The binder covers a patch of strands and adjoining loops on a DUF6593 domain-containing protein from Tulosesus angulatus. It is a 90-residue minibinder that meets this surface with both strands and helices. All structures and binding outcomes here are computed predictions, not measurements.

Target sequence: MEFILTTGDPCNANYCLTSGDVTQVIYRTHSPFRFKNPVATIEKIVLPQNHEDVVDMQDEFSLSARIEFNVWRPHKSRVALGYGVPRSTDEIFRPGGWGWYGVDYLCTGPSDGREYKWRVYRKKVTLFLNSTPKILVAKFHRRHRRPPRQASFEILEEGVHMVDFIVMGFVYMELLRKERERRSH

Starting binder: MREHPTRPRVGGKEYKNRLLVEGNKAILFVQADSPEEIRDVAARLRAIAREPEFIQMMNVILGVPASRYAIREVIRGNVVRFELVPIEAQ

Computed backbone of the complex, before any changes:
């Protein structure tokens, strides 16, 4: 599946799915511009319960994840899924090594118990199943003008069972990538 | 800016619609300008509802692992009501 982003910034965008001529916003992300530790939010579409009075209404959204990003100690960032208790991101995303390819973070799939690897390098954020050989699970396609392309976040078949978790991880990894980029200037 | 993404477009035309949940199923209402137009719209939506992209979209929205959706439709005047029931693979 491929989410089309309404902006080039995964932390401040609508994430849309399309089927034929039908387009649906699934997630909304917001992260304020920082001079202190930001709180990023991910909202997900919520369908209202059946009402006999049919009205053309706006979509409703509810909190899917909340990320309290720590600029000084990113590994001390906290994440809450829905109404869950906030957890330190170092409990969810563990160090997975580094090298010429970038920095790796390991995590456990919440529903399958499998090990996954986020790889963060310059402008790239990619998710793999941590197998031999590694299997691509998700990839971010940055927006560019030549040729013109909207930003998109692709989740392959191997990830379609845990989309909410992958989107949360992606927003967190993008926050990490942005902070690394900022410090390099 | 966010567009209303549940508004189906058929031949580039946007239709008034509402998507809601009833128990374990989704209900999609779509309104056209005439009874003749809604029949064409309904036929196109039935075809879209069988596409893998639509199944995946609905699975994300509903939080279910359906392999397909059973479709029941009723057309009354210029409105179609789709009942979408998730069917899981064996």
């Amino acid at each position: 599946m491929e989410f089309i982003l309404t902006t080039g910034d995964p932390c401040n965008a609508n994430y849309c799915l399309t089927s034929g001529d039908v387009t649906q916003v699934i997630y909304r992300t917001h992260s304020p511009f920082r001079f202190k530790n930001p709180v990023a939010t991910i909202e997900k579409i919520v369908l209202p319960q059946n009402h006999e009075d049919v009205v053309d209404m706006q979509d409703e959204f509810s909190l899917s994840a909340r990320i309290e990003f720590n600029v000084w100690r990113p590994h001390k960032s906290r994440v809450a899924l829905g109404y869950g208790v906030p957890r330190s991101t170092d409990e969810i995303f563990r160090p997975g090594g580094w090298g010429w390819y970038g920095v790796d973070y390991l995590c456990t799939g919440p529903s399958d118990g499998r090990e996954y690897k986020w790889r963060v390098y310059r402008k790239k954020v990619t998710l793999f199943l941590n197998s031999t050989p590694k299997i691509l699970v998700a990839k971010f396609h940055r927006r560019h003008r030549r040729p013109p392309r909207q930003a998109s976040f692709e989740i392959l078949e191997e990830g379609v069972h845990m989309v909410d978790f992958i989107v949360m991880g992606f927003v967190y990894m993008e926050l990490l990538r942005k902070e690394r980029e900022r410090r390099s200037h | 800016m966010r567009e209303h993404p549940t508004r189906p477009r058929v031949g580039g035309k946007e239709y008034k619609n509402r998507l809601l949940v009833e128990g374990n199923k989704a209900i999609l209402f779509v309104q056209a300008d005439s009874p003749e137009e809604i029949r064409d719209v309904a036929a196109r939506l039935r075809a879209i509802a069988r596409e893998p992209e639509f199944i995946q979209m609905m699975n994300v929205i509903l939080g279910v692992p359906a392999s397909r959706y059973a479709i029941r439709e009723v057309i009354r005047g210029n409105v179609v009501r789709f009942e979408l029931v998730p069917i899981e693979a064996q």

Each design changes the template, meaning the best binder so far, and is compared with it.

## Design 1

Is H4L/P5E/V10I harmful or helpful?

Prediction: Harmful, apparently. All three changes lie in the binder's first strand. Pro5 rests against target Thr23 and Val25, whereas Glu5 finds no lasting partner. Leu4 and Ile10 only graze the target, so the lost packing may go uncompensated here.

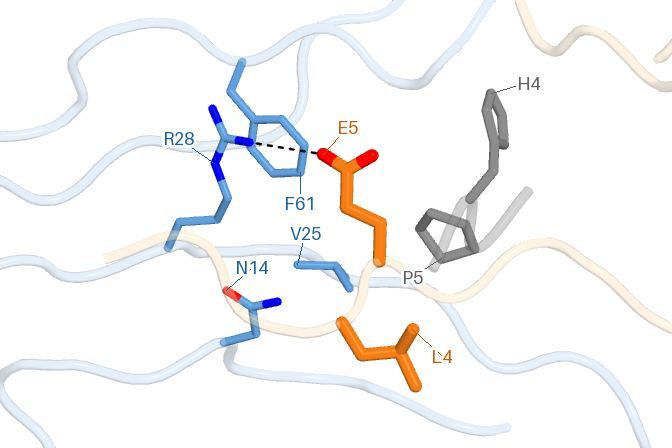
P5E and H4L near target Asn14, Val25 and Arg28, with the old binder overlaid on the new pose (old side chains gray, new orange, target blue). Each close-up shows one of several predicted models, with close polar atoms joined by dashes; only those that persist from model to model count as bonds in the text.

## Design 2

Does P5H/L45I/F54K compromise binding relative to the template?

Prediction: Yes, severely. No reliable pose emerges. Besides Pro5, the changes replace first-helix Leu45, which brushes target Val22, and second-helix Phe54, which lies against target Ser19. Their separate effects are unknown.

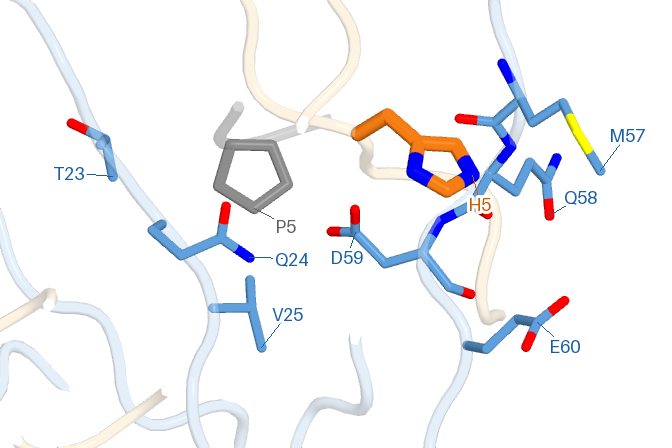
P5H overlaid on the earlier pose, near target Thr23, Gln24 and Val25.

## Design 3

What is the expected binding outcome of F29M?

Prediction: Probably improved binding. In the binder's third strand, Phe29 hardly reaches target Val54, while Met29 settles against target Val55. A flexible hydrophobic chain may fit here better than a rigid ring. This design becomes the template.

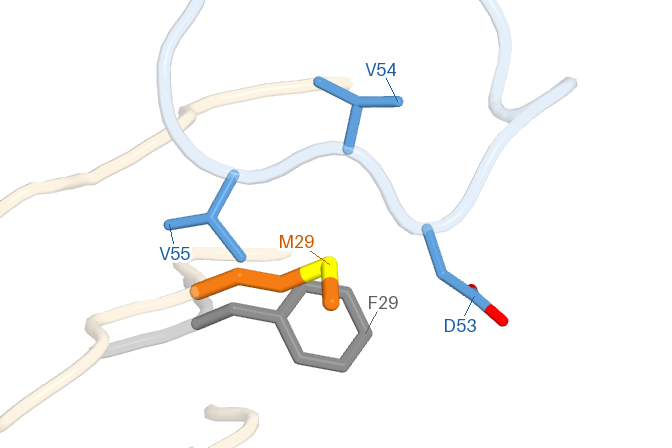
F29M beside target Asp53, Val54 and Val55.

## Design 4

Does the P8M/N24D/I48A variant show enhanced predicted affinity over the template?

Prediction: Yes, enhanced. First-strand Met8 packs against target Val22 and Gln24, where proline only skimmed Val22. First-helix Ala48 keeps isoleucine's contacts with target Ser19 and Val22 and adds a backbone hydrogen bond to Ser19. Loop position 24 makes no stable contact either way.

Binder Arg9 and Gly11 now pair, backbone to backbone, with target Thr23 and Asp21. Removing a strand proline and trimming the helix side chain could both allow this closer fit. All three changes are kept.

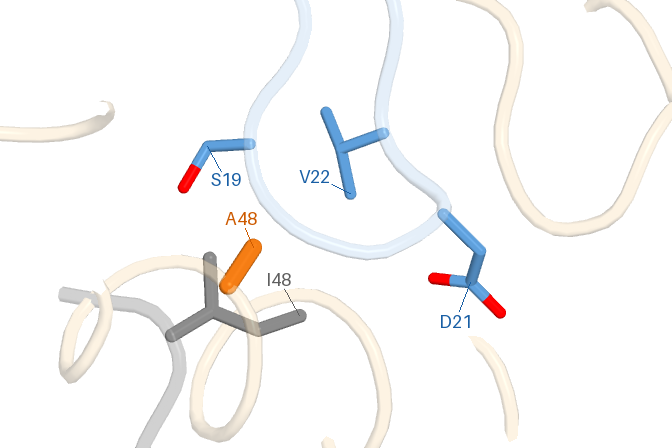
I48A beside target Ser19, Asp21 and Val22.

## Design 5

Is R44Y harmful or helpful?

Prediction: Very harmful, apparently. First-helix Arg44 forms a salt bridge with target Asp21. Neutral tyrosine bonds to that residue's backbone instead, the pose shifts, and the strand pairing disappears. The charge pair probably anchors this edge of the interface.

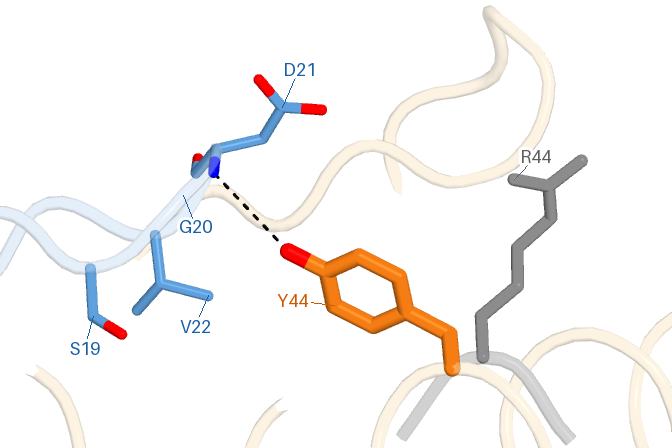
R44Y near target Asp21 and Val22, with the old binder overlaid on the new pose.

## Design 6

Does A48N/E53Q compromise binding relative to the template?

Prediction: Yes, it does. Asn48 hydrogen-bonds to target Ser19, but it and binder Leu45 both lose their packing on target Val22. Second-helix Gln53 touches Ser19 as glutamate does. The polar bonds may not repay the lost hydrophobic contact.

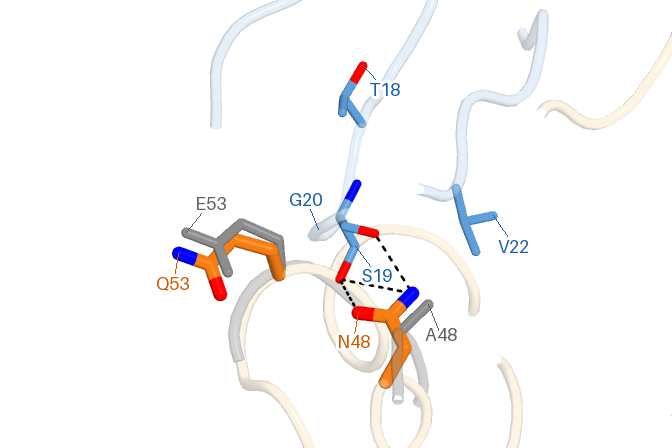
A48N and E53Q near target Ser19 and Val22.

## Design 7

What is the expected binding outcome of H4L/V10I?

Prediction: Probably improved binding. Binder His4 merely brushes target Asn14, whereas Leu4 packs against target Ile4 and Thr6, plausibly burying more nonpolar surface. Ile10 keeps valine's contact with target Val22. Both changes are kept. Design 1 also contains them, but with P5E and on a different template.

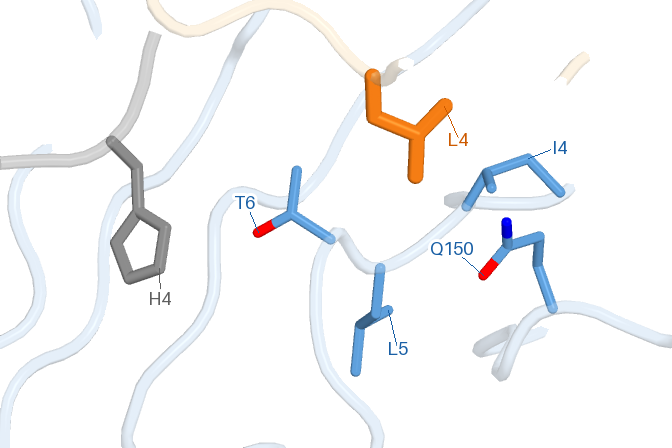
H4L near target Ile4 and Thr6, with the old binder overlaid on the new pose.

## Design 8

Does the R2K/R18E/M57L variant show enhanced predicted affinity over the template?

Prediction: No, greatly diminished. The binder has no dependable pose. In the template, second-helix Met57 spans target Leu17, Thr18, Ser19 and Gln24, and second-strand Arg18 lies against target Val54 and Met57. Binder Arg2 makes little contact. Leucine's branching or the charge reversal at 18 could be responsible.

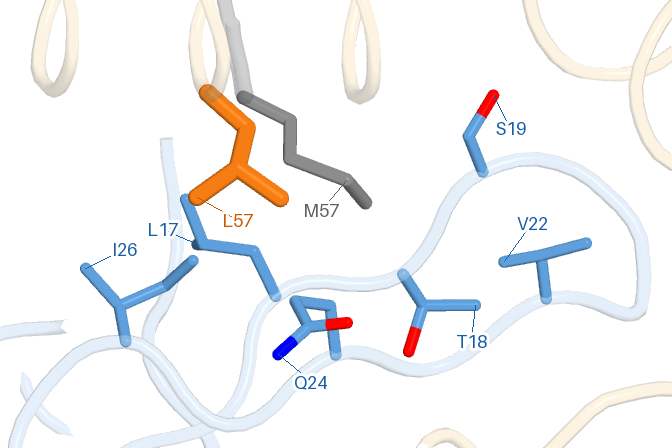
M57L overlaid on the earlier pose, near target Leu17, Thr18, Ser19 and Gln24.

## Design 9

Is M1S/L20F harmful or helpful?

Prediction: Neither, apparently. Second-strand Phe20 keeps leucine's contact with target Pro48 and trades target His51 for Asn50, so the ring seems to offer equivalent packing. The binder's first residue has little contact to lose. The template stays.

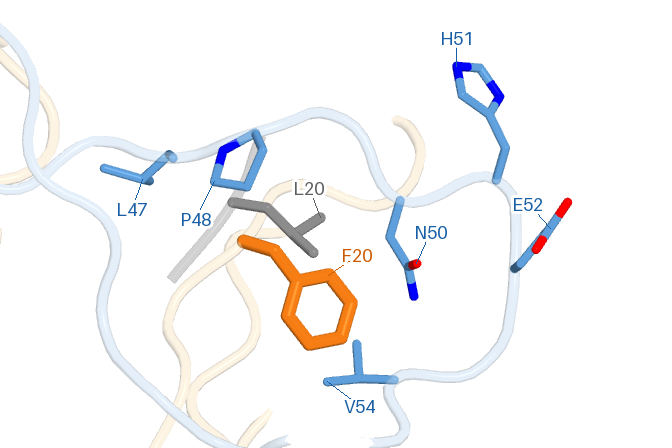
L20F beside target Pro48, Asn50 and His51.

## Design 10

Does P5E/N17T compromise binding relative to the template?

Prediction: No, it's an improvement. Both changed positions actually lose contacts. Glu5 gives up proline's hold on target Asn14, Cys16 and Thr23, and second-strand Thr17 drops asparagine's hydrogen bond to target Gln24.

The pose shifts, however, bringing binder Arg2 onto target Leu47 and Gln49, and binder Leu4 onto target Ile45. This new seating may explain the gain. Both changes are kept.

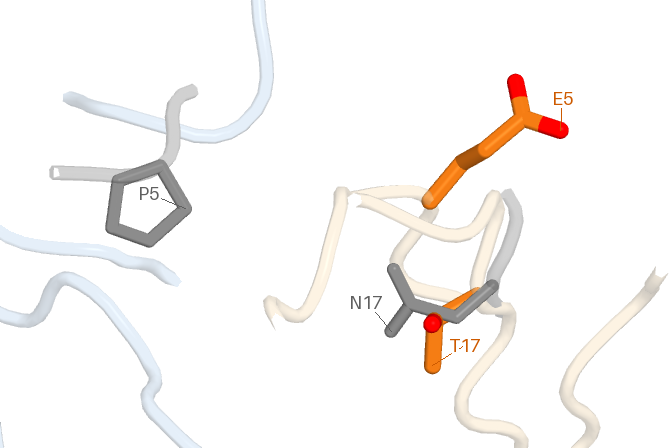
P5E and N17T, with the old binder overlaid on the new pose and no target residue close enough to draw.

## Design 11

What is the expected binding outcome of L20E/E53A/R76E?

Prediction: Probably unchanged binding. Binder strand positions 20 and 76 have no persistent target contact before or after. Ala53 still touches target Ser19, suggesting that glutamate's charge is dispensable there. The template stays.

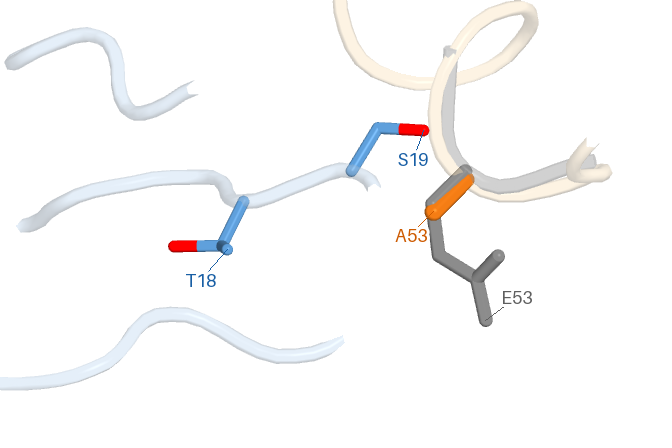
E53A beside target Thr18 and Ser19.

## Design 12

Does the E3D/A48R/L62I variant show enhanced predicted affinity over the template?

Prediction: No, diminished. Arg48 gains a salt bridge with target Asp21 but loses alanine's packing on target Val22 and its backbone bond to Ser19. Binder Phe54 loses its Ser19 bond too. Binder positions 3 and 62 still only skim target Leu47, so arginine's bulk is the likelier cause.

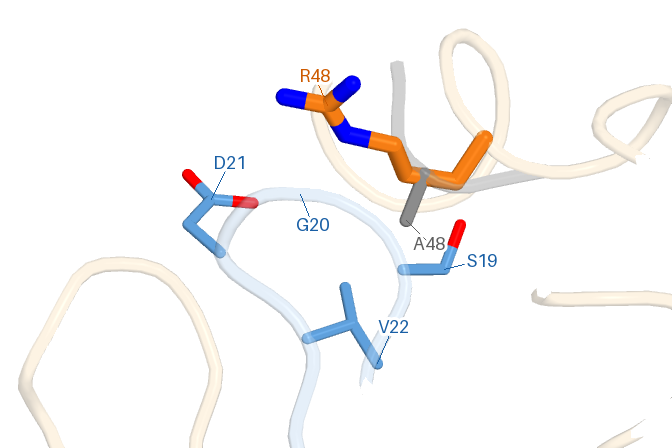
A48R beside target Ser19, Gly20, Asp21 and Val22.

## Design 13

Is L4I/E5L/R44Q harmful or helpful?

Prediction: Very harmful, apparently. Ile4 extends leucine's contacts to target Val46 and Leu47, and Leu5 reaches target Met57. But neutral Gln44 forfeits the salt bridge to target Asp21, and binder Arg2, Met57 and Val60 each lose a contact. As with R44Y, the missing charge is a plausible cause.

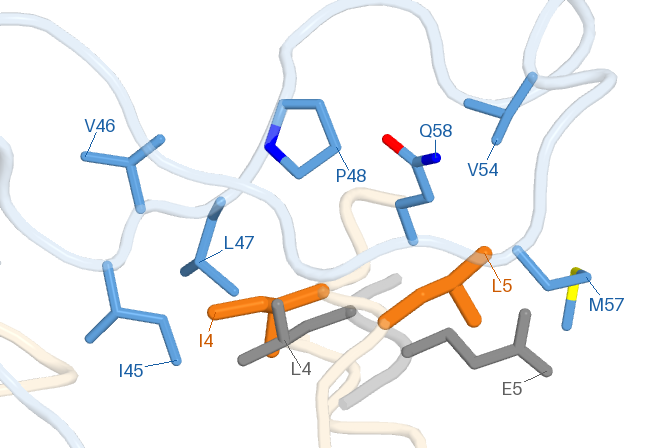
L4I and E5L near target Ile45, Val46, Leu47 and Met57.

## Design 14

Does M8A/M57R compromise binding relative to the template?

Prediction: Yes, drastically. No convincing pose forms. Alanine is probably too short to replace Met8 against target Gln24. Arginine brings a charge to where binder Met57 nestles among target Leu17, Thr18, Val22 and Gln24. Either could upset the fit.

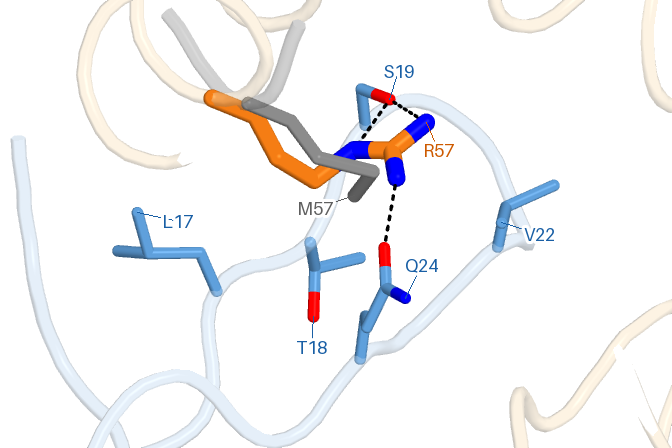
M57R with target Leu17, Thr18, Val22 and Gln24.

## Design 15

What is the expected binding outcome of L4V/R7S?

Prediction: Probably much diminished binding. Binder Leu4 contacts target Ile45 and Glu60, but the shorter valine keeps only Glu60. First-strand Ser7 loses arginine's faint touch on Glu60, and binder Arg2 and Val21 come off target Leu47. Lost hydrophobic reach may explain the drop.

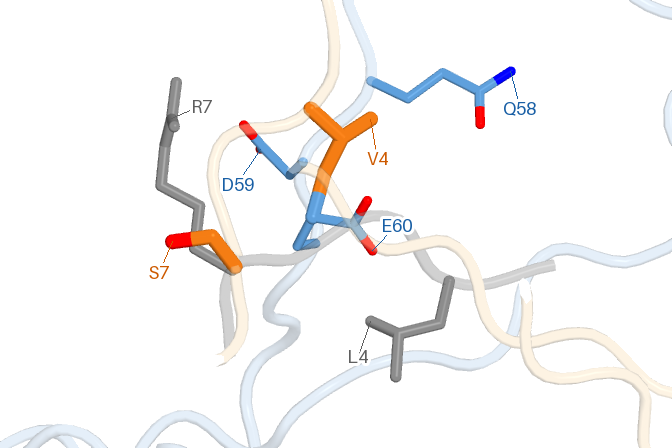
L4V and R7S near target Gln58, Asp59 and Glu60, with the old binder overlaid on the new pose.

## Design 16

Does the E5M/V21A variant show enhanced predicted affinity over the template?

Prediction: No, comparable. Met5, like glutamate, only grazes target Glu60. Second-strand Ala21 largely gives up valine's contact with target Leu47, but binder Leu4 now packs there, perhaps compensating. The template stays.

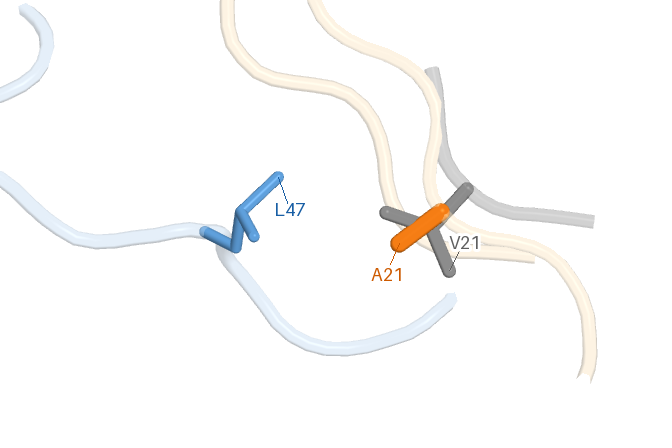
V21A beside target Leu47.

## What the target wants

Design 10 is the best overall, carrying H4L/P5E/P8M/V10I/N17T/N24D/F29M/I48A. It has a confidently modelled interface and is predicted to bind far better than the starting binder.

Final binder: MRELETRMRIGGKEYKTRLLVEGDKAILMVQADSPEEIRDVAARLRAAAREPEFIQMMNVILGVPASRYAIREVIRGNVVRFELVPIEAQ

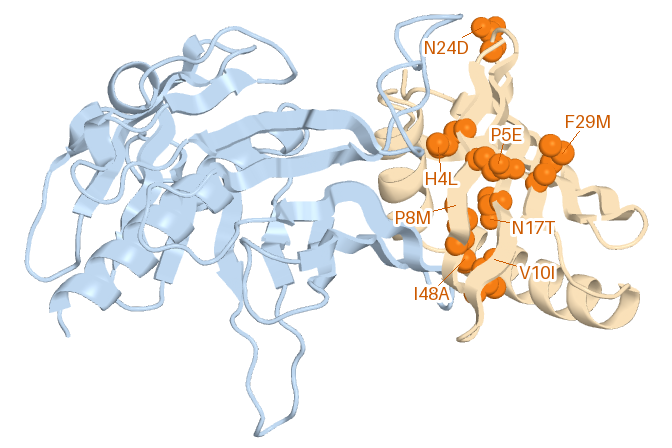
The final complex, with the target pale blue, the binder pale orange and side chains that differ from the start as orange spheres.

The predictions favor a binder whose first strand pairs with target Asp21 and Thr23, with nonpolar side chains alongside: Ile10 on target Val22, Met8 on target Gln24 and Leu4 reaching target Ile45. Binder Arg2 covers the target loop from Leu47 to Gln49.

In the helices, they favor a positive charge at 44 facing target Asp21 and a small nonpolar residue at 48 against target Ser19 and Val22. Binder Met57, Val60 and Ile61 supply hydrophobic cover for target Leu17 and Ile26. Binder positions 20, 53 and 76 appear tolerant.

They disfavor neutralizing Arg44, placing a larger polar residue at 48, shortening Leu4 and replacing Met57. Only the first is tested alone, so the rest are inferences from combined changes.